The target was an anti-sigma factor antagonist from Xylanibacillus composti, or possibly one domain of that protein.

Target sequence: MKQVKFQVRTEETEQKITIVAEGELDLSTAPKLTEVIGQSVGRTDKLLEMDLGALQYIDSTGLGVMISMLKERDRLNAGVAISNIPPKIKRLFDITGVSRFLGGSRQ

The site combined a loop running from L55 to D59, a helical stretch from S60 to K71, and a second helical stretch bearing K88, R91, L92, I95 and T96. The binder was a nanobody, numbered here sequentially along its chain.

Starting design: QVQLVETGGGLVQAGGSLRLSCAASGNISGIEVMGWFRQAPGKQRELVAAILRNGVTNYADSVKGRFTISRDNTKGSVYLQMNSLKPEDTAVYYCAAMPLSSLDDDDPYWGRGTQVTVSS

Predicted starting complex, target first:
Amino acid sequence: MKQVKFQVRTEETEQKITIVAEGELDLSTAPKLTEVIGQSVGRTDKLLEMDLGALQYIDSTGLGVMISMLKERDRLNAGVAISNIPPKIKRLFDITGVSRFLGGSRQ
Amino acid sequence: QVQLVETGGGLVQAGGSLRLSCAASGNISGIEVMGWFRQAPGKQRELVAAILRNGVTNYADSVKGRFTISRDNTKGSVYLQMNSLKPEDTAVYYCAAMPLSSLDDDDPYWGRGTQVTVSS
Repeated sequence: MKQVKFQVRTEETEQKITIVAEGELDLSTAPKLTEVIGQSVGRTDKLLEMDLGALQYIDSTGLGVMISMLKERDRLNAGVAISNIPPKIKRLFDITGVSRFLGGSRQ
Repeated sequence: QVQLVETGGGLVQAGGSLRLSCAASGNISGIEVMGWFRQAPGKQRELVAAILRNGVTNYADSVKGRFTISRDNTKGSVYLQMNSLKPEDTAVYYCAAMPLSSLDDDDPYWGRGTQVTVSS
């Protein structure tokens, strides 16, 4: 068995910063995502987008990191979106009530 | 399979307190998210509070500062302490739980609900 290694990278345009997360997000890998989020979360001049299309696994540690990012962007009154959300993650956002923080079109 | 049973509902005067409990049984080892929803007559079911296995919480704005969610991961239980109750808190309260062991499309588990009635 070969575990897909967790990777996170950023892509930046004039309008947005995209964090792309790949692989398994859990206790051992969440610090890497936290670091990348920390570099971007305060950039209120741009939409912050997280792309989950290549995410294969998440536990409560990883989910907590994402919820913290969403709450911080809401506190800063700054746009945030999550794209390519796997259906299970969308349901978790719905059941936790954080879906209302999603999307840069809050207006 | 997971089964959820709510207890602790009832009739209370405005300003009073209630504590709801929800016990999970079955294959509970994979449950990452537990929470409470409520549905008043003629209204859609709405989130009250949610809690992750690691203790991260989220509350509806209407209950912040009055309600506290907690969980016991060993027992598979989630609790809702409801203080300073108002008549608008009257609803059937439902416990919910969701696993997160994979990203497959699984439905949440729901309890049968417990009635909370707050009289003025």

Initially, the binder's CDR1 touched target D59, S60, I95 and T96, CDR2 lay against the helices, and CDR3 reached from Y57 to I95. Each step edited the best design so far, the incumbent, and was compared with it. All structures and effects were computed, and none was confirmed by experiment.

## Step 1: A50G and L100I

This pair was predicted to be tolerated, leaving the incumbent in place. In CDR2, removing the methyl group at position 50 loosened packing on target T96. In CDR3, isoleucine kept leucine's contacts with target D59 and L92 and added I58, a conservative exchange with no net benefit in this combination.

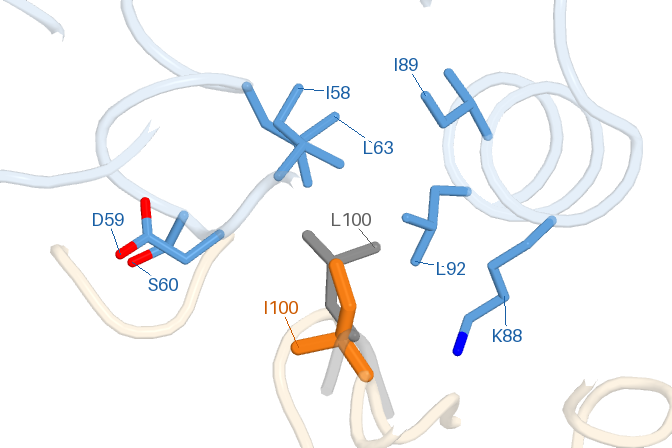
L100I near target I58, D59 and L92, with the old side chain gray, the new one orange and target residues blue. Each close-up shows one of several predicted models, with close polar atoms joined by dashes; only those that persist from model to model count as bonds in the text.

## Step 2: L52M and D107V

The variant was expected to be a weaker binder. L52 in CDR2 had packed against target L63 and I67, while D107 in CDR3 had formed a salt bridge with target R91, which valine cannot make. Neither replacement could be placed reliably, so the cause remained uncertain.

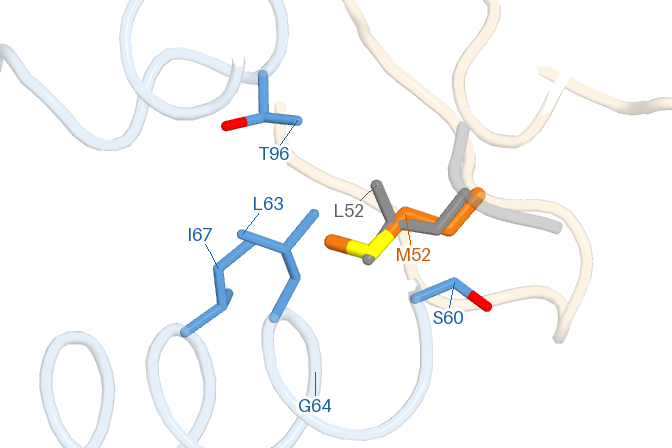
L52M near target L63, I67 and T96.

## Step 3: N58Y and S102F

These edits were predicted to be highly damaging. N58 in CDR2 had hydrogen-bonded to the backbone of target T96, whereas S102 in CDR3 had no stable partner. Tyrosine may have been too bulky to replace the small amide, but the model gave no dependable binding geometry to check.

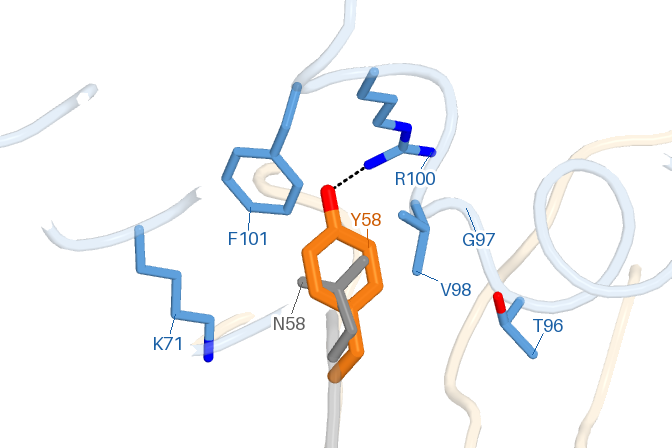
N58Y near target K71, T96 and G97.

## Step 4: S101G and S102Y

Together, these CDR3 edits were predicted to be advantageous, and both entered the incumbent. The serines had contributed little. Now G101 formed a backbone-to-backbone hydrogen bond with target I58, while Y102 packed on target Y57, hydrogen-bonded to E24 and bonded through its backbone to K88. Glycine's flexibility plausibly let the loop approach closely, with tyrosine supplying both a ring and a polar tip.

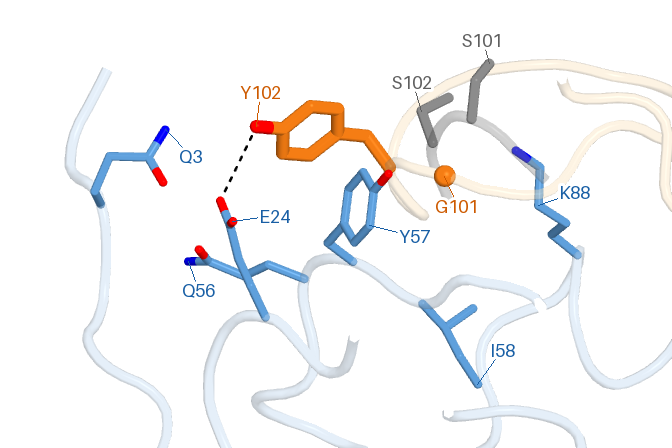
S101G and S102Y near target E24, Y57, I58 and K88.

## Step 5: G101L, L103V and D106Y

A much weaker binder was expected from this CDR3 combination. It altered the glycine bonded to target I58, the leucine nestled among target L55 to I58, P86, K88 and I89, and an aspartate resting on K88. Crowding at position 101 was one possibility, although the variant had no trustworthy pose.

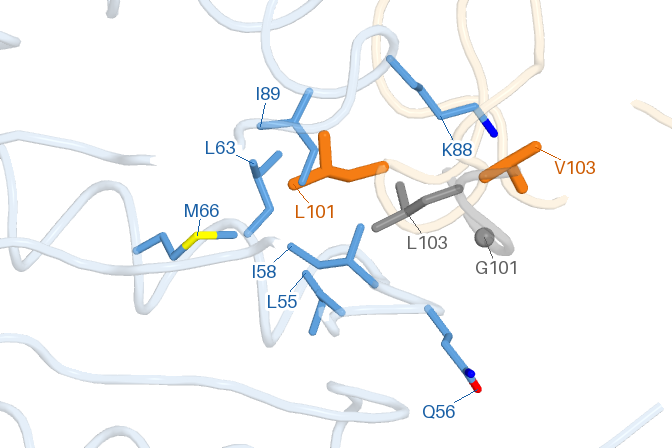
G101L and L103V, laid onto the earlier design's pose, near target Q56, I58 and I89.

## Step 6: L103V and D105S

The prediction for this pair was severely damaging. Valine retained the backbone bond to target Q56 but no longer packed on Y57, I58 or K88. Position 105, also in CDR3, was peripheral before and after, suggesting that the shorter side chain at 103 underfilled its pocket.

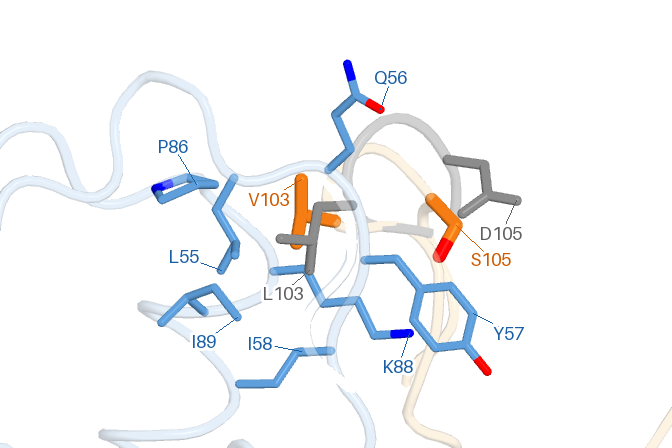
L103V and D105S near target Q56, Y57, I58 and K88.

## Step 7: E32M, L52V and L100V

This design was expected to bind far more weakly. In CDR1, methionine touched more of the target but gave up glutamate's hydrogen bond to S60. V52 lost leucine's packing on target T96, and V100 kept D59 while losing I58 and L63. Extra nonpolar contact at position 32 apparently could not offset these losses.

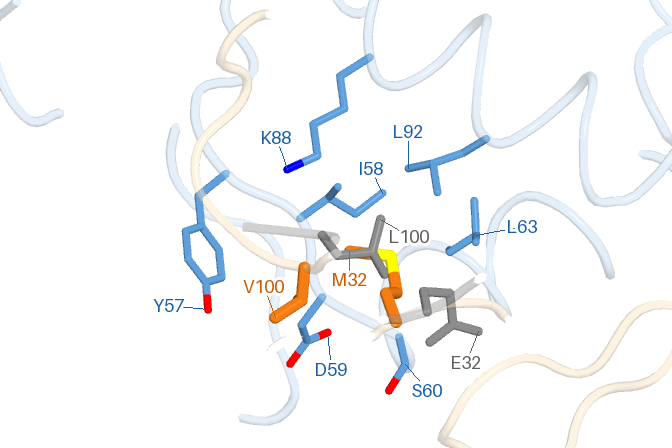
E32M and L100V near target I58, D59, S60 and L63.

## Step 8: L100I and Y102S

The two edits were predicted to be strongly damaging. S102 preserved the backbone bond to target K88 but lost the interactions with E24 and Y57, while I100 lost target L63. Since L100I had been tolerated in step 1, albeit in a different background, removal of the tyrosine was the likelier cause.

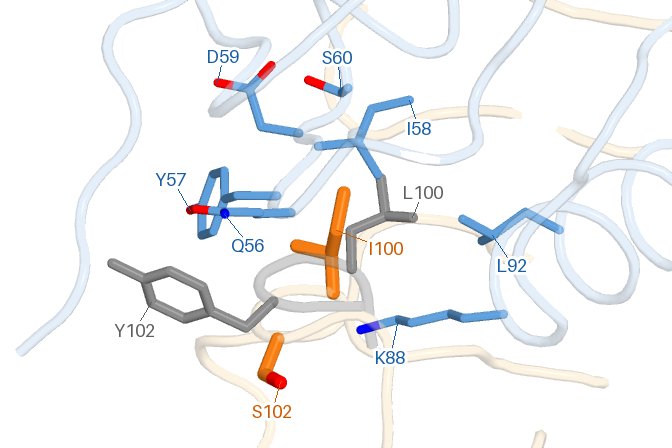
L100I and Y102S near target Y57, I58, D59 and K88.

## Step 9: R53L, L100T and D107A

A stronger binder was expected, and all three edits were carried forward. T100 kept packing on target D59 and exchanged contacts with I58 and L63 for a backbone hydrogen bond to K88. Position 53 in CDR2 still only grazed target S60, and D107 had already lost its salt bridge before alanine replaced it. Binder E32 gained a bond to the S60 backbone, though it approached the like-charged D59. No single edit could be credited.

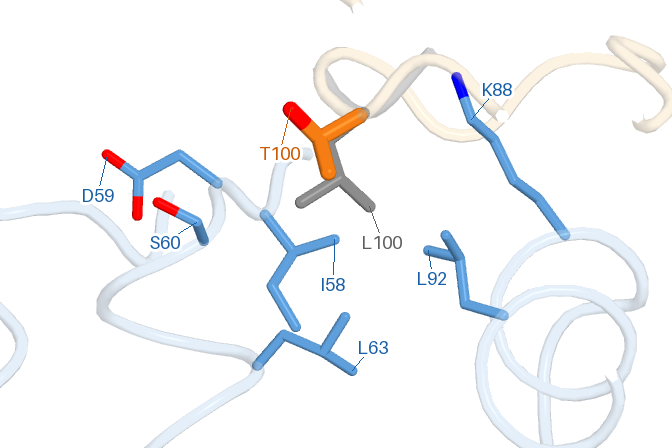
L100T near target I58, D59 and K88.

## Step 10: L103F and D104G

This CDR3 pair was predicted to be very damaging. Phenylalanine gained packing on target Y57, I58 and K88 but lost L55, P86 and the backbone bond to Q56. Glycine abolished D104's salt bridge to target K88, and the backbone bond to R91 also disappeared, perhaps because the loop had lost an anchor.

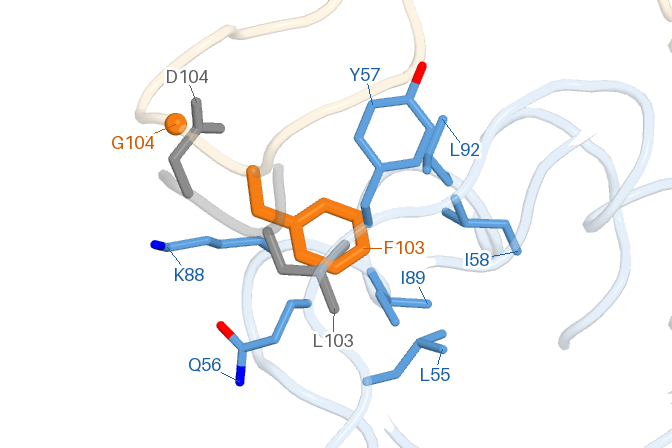
L103F and D104G near target Y57, I58, K88 and I89.

## Step 11: P99R and L103F

These edits were predicted to be advantageous and joined the incumbent. F103 gave up the backbone bond to target Q56 but covered L55 to I58, P86, K88 and I89, suggesting that its ring filled the pocket well. R99 in CDR3, like the proline, only brushed target K88 and L92, while framework W110 gained packing on I95. The contrast with step 10 pointed to the value of D104, although P99R might also have helped by reshaping the loop.

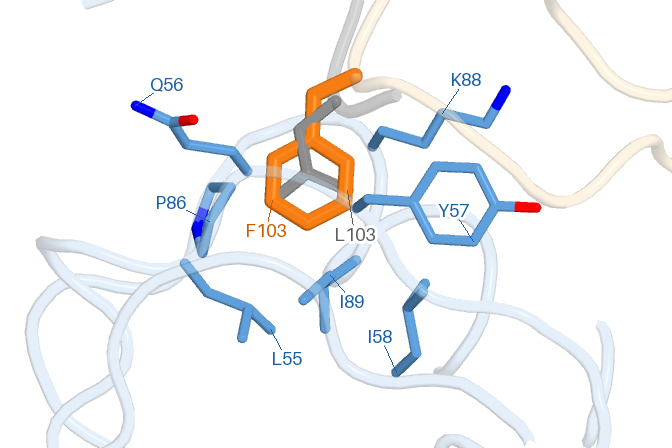
L103F near target L55, Y57, I58, P86 and I89.

## Step 12: L52F and F103V

The resulting design was expected to be a far weaker binder. F52 extended its packing from target L63 to I67, T96 and V98. V103 recovered the backbone bond to target Q56 but lost I58 and K88, and binder D104 lost its bonds to K88 and R91. As in step 6, valine appeared too small.

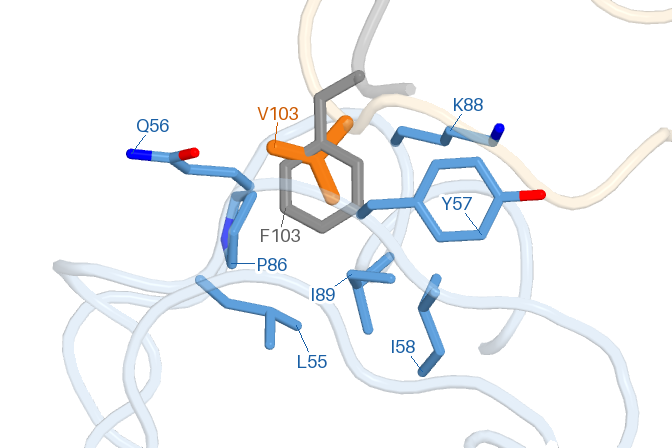
F103V near target Q56, I58, K88 and I89.

## Step 13: L53N, T100R and G101A

The set was predicted to be heavily damaging, and no reliable pose emerged. Position 53 had been marginal, but T100 and G101 had lain against target D59 and I58. A long arginine, or even alanine's methyl group, might have obstructed that close approach.

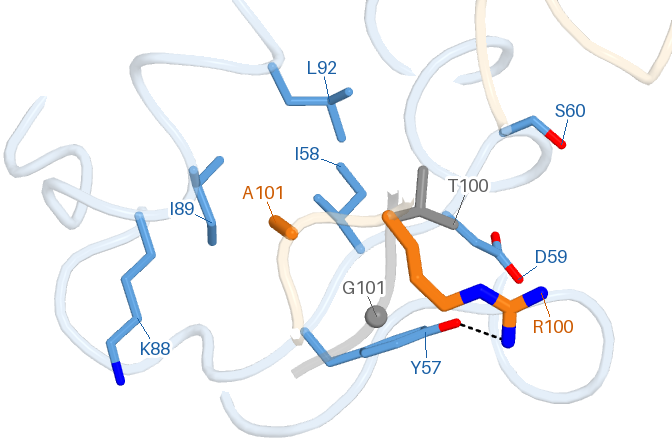
T100R and G101A near target I58, D59 and K88.

## Step 14: N58Y, T100W and D105W

Introducing these aromatic residues was expected to yield a much weaker binder. N58 had packed on target K71 and bonded to the T96 and G97 backbone, T100 had rested on D59, and D105 had scarcely reached R91. The new geometry was unresolved, though the result echoed that of N58Y in step 3.

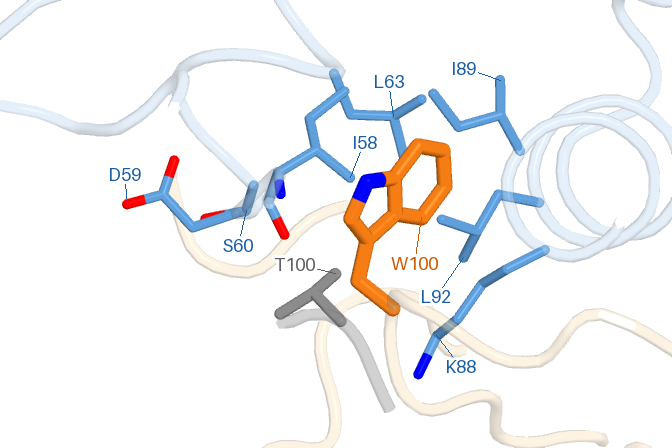
T100W, laid onto the earlier design's pose, near target D59, K88 and L92.

## Step 15: M98D, F103V and D105S

This combination was predicted to be severely damaging. D98 in CDR3 formed a salt bridge with target R91 and still touched L92 and I95, but lost methionine's packing on K88. V103 largely left its pocket, and although S105 packed on K88, binder D104 lost its bonds to K88 and R91. The new charge pair apparently did not compensate.

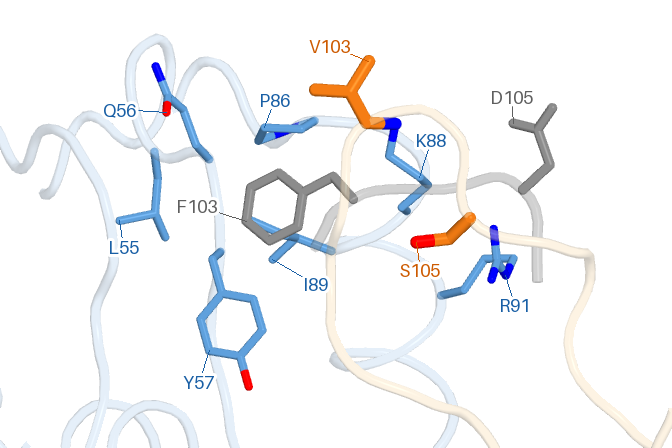
F103V and D105S near target Q56, K88 and R91.

## Step 16: T57L, Y59L and T100G

Weaker binding was expected for this variant. In CDR2, L57 kept the backbone bond to target K71, and position 59 lost only a glancing contact with target R100. G100 traded packing on D59 for a backbone bond to K88, while binder W110 left I95. These modest changes offered no clear explanation.

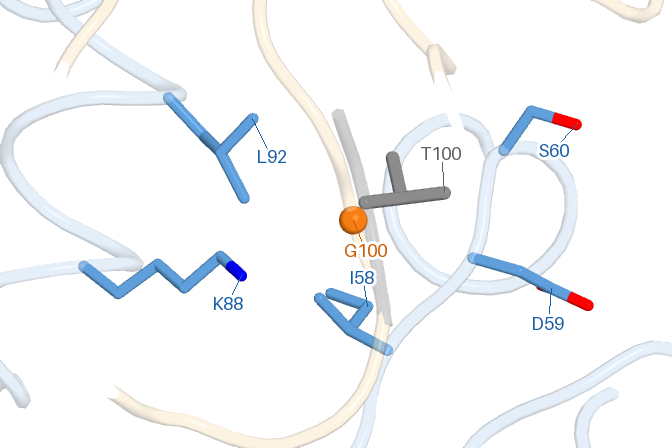
T100G near target D59 and K88.

## Step 17: E32Q and V33L

The CDR1 edits were predicted to be damaging. Glutamine kept the hydrogen bonds to target S60 and removed the like-charge pairing with D59, while L33 packed more fully on L92, I95 and T96. However, binder A96 and M98 both lost target I95, so the larger leucine may have displaced its neighbours.

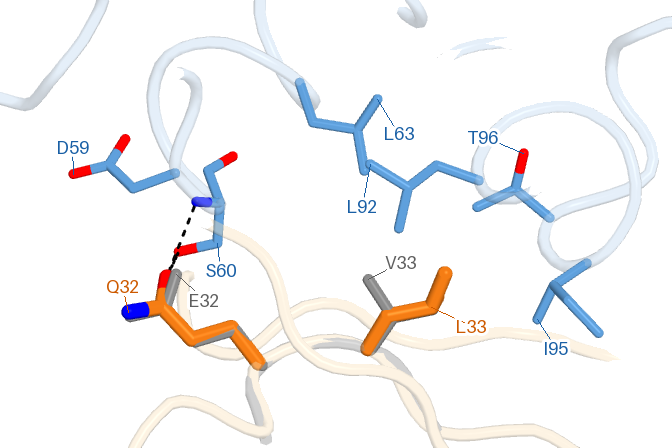
E32Q and V33L near target D59, S60, L92 and I95.

## Step 18: N54H and G101Y

The pair was expected to give a far weaker binder. H54 in CDR2 loosened asparagine's contact with target S60. Y101 packed on target K88, I89 and L92 but lost the backbone bond to I58, and binder F103 lost Y57. The ring probably pushed CDR3 away from the target loop.

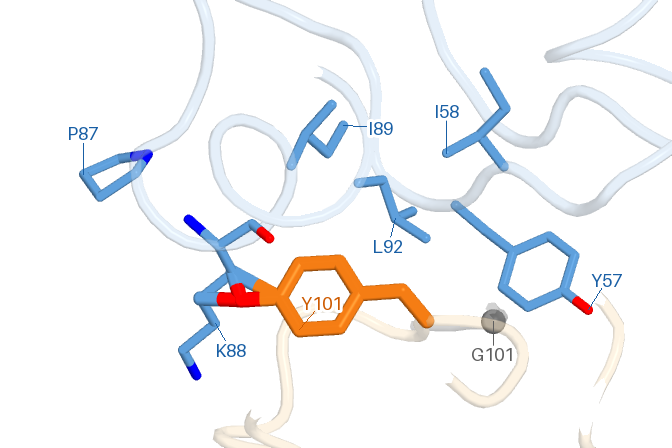
G101Y near target I58, K88, I89 and L92.

## The best design and the target's preferences

The best design came from step 11 and carried R53L, P99R, L100T, S101G, S102Y, L103F and D107A. It had a confidently modelled interface and was expected to be a far stronger binder than the start.

Final design: QVQLVETGGGLVQAGGSLRLSCAASGNISGIEVMGWFRQAPGKQRELVAAILLNGVTNYADSVKGRFTISRDNTKGSVYLQMNSLKPEDTAVYYCAAMRTGYFDDDAPYWGRGTQVTVSS

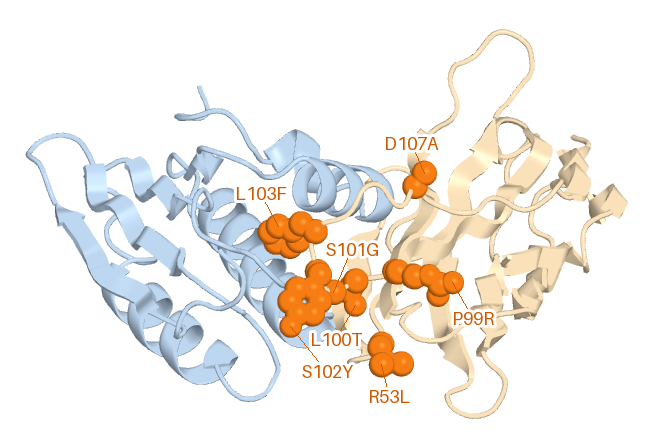
The whole final complex, with the target pale blue, the binder pale orange and side chains that differ from the start as orange spheres.

Because edits always came in groups, the preferences of individual positions were inferences. The predictions chiefly favored a closely fitting CDR3: glycine at 101 for backbone pairing with target I58, tyrosine at 102 for Y57 and E24, a large hydrophobic residue at 103 for the pocket by L55, P86 and I89, and aspartate at 104 for K88. Threonine suited position 100, beside target D59.

Elsewhere, they favored retaining binder E32 for hydrogen bonding to target S60, N58 for the T96 and G97 backbone, and L52 against L63. Target I95 was best left surrounded by the nonpolar binder residues F37, A96, M98, P108 and W110. The predictions argued against valine at 103, replacing the glycine at 101, removing the ring at 102 or the charge at 104, and very large residues at 58 or 100. Added contacts were generally not favored when they came at the cost of these interactions.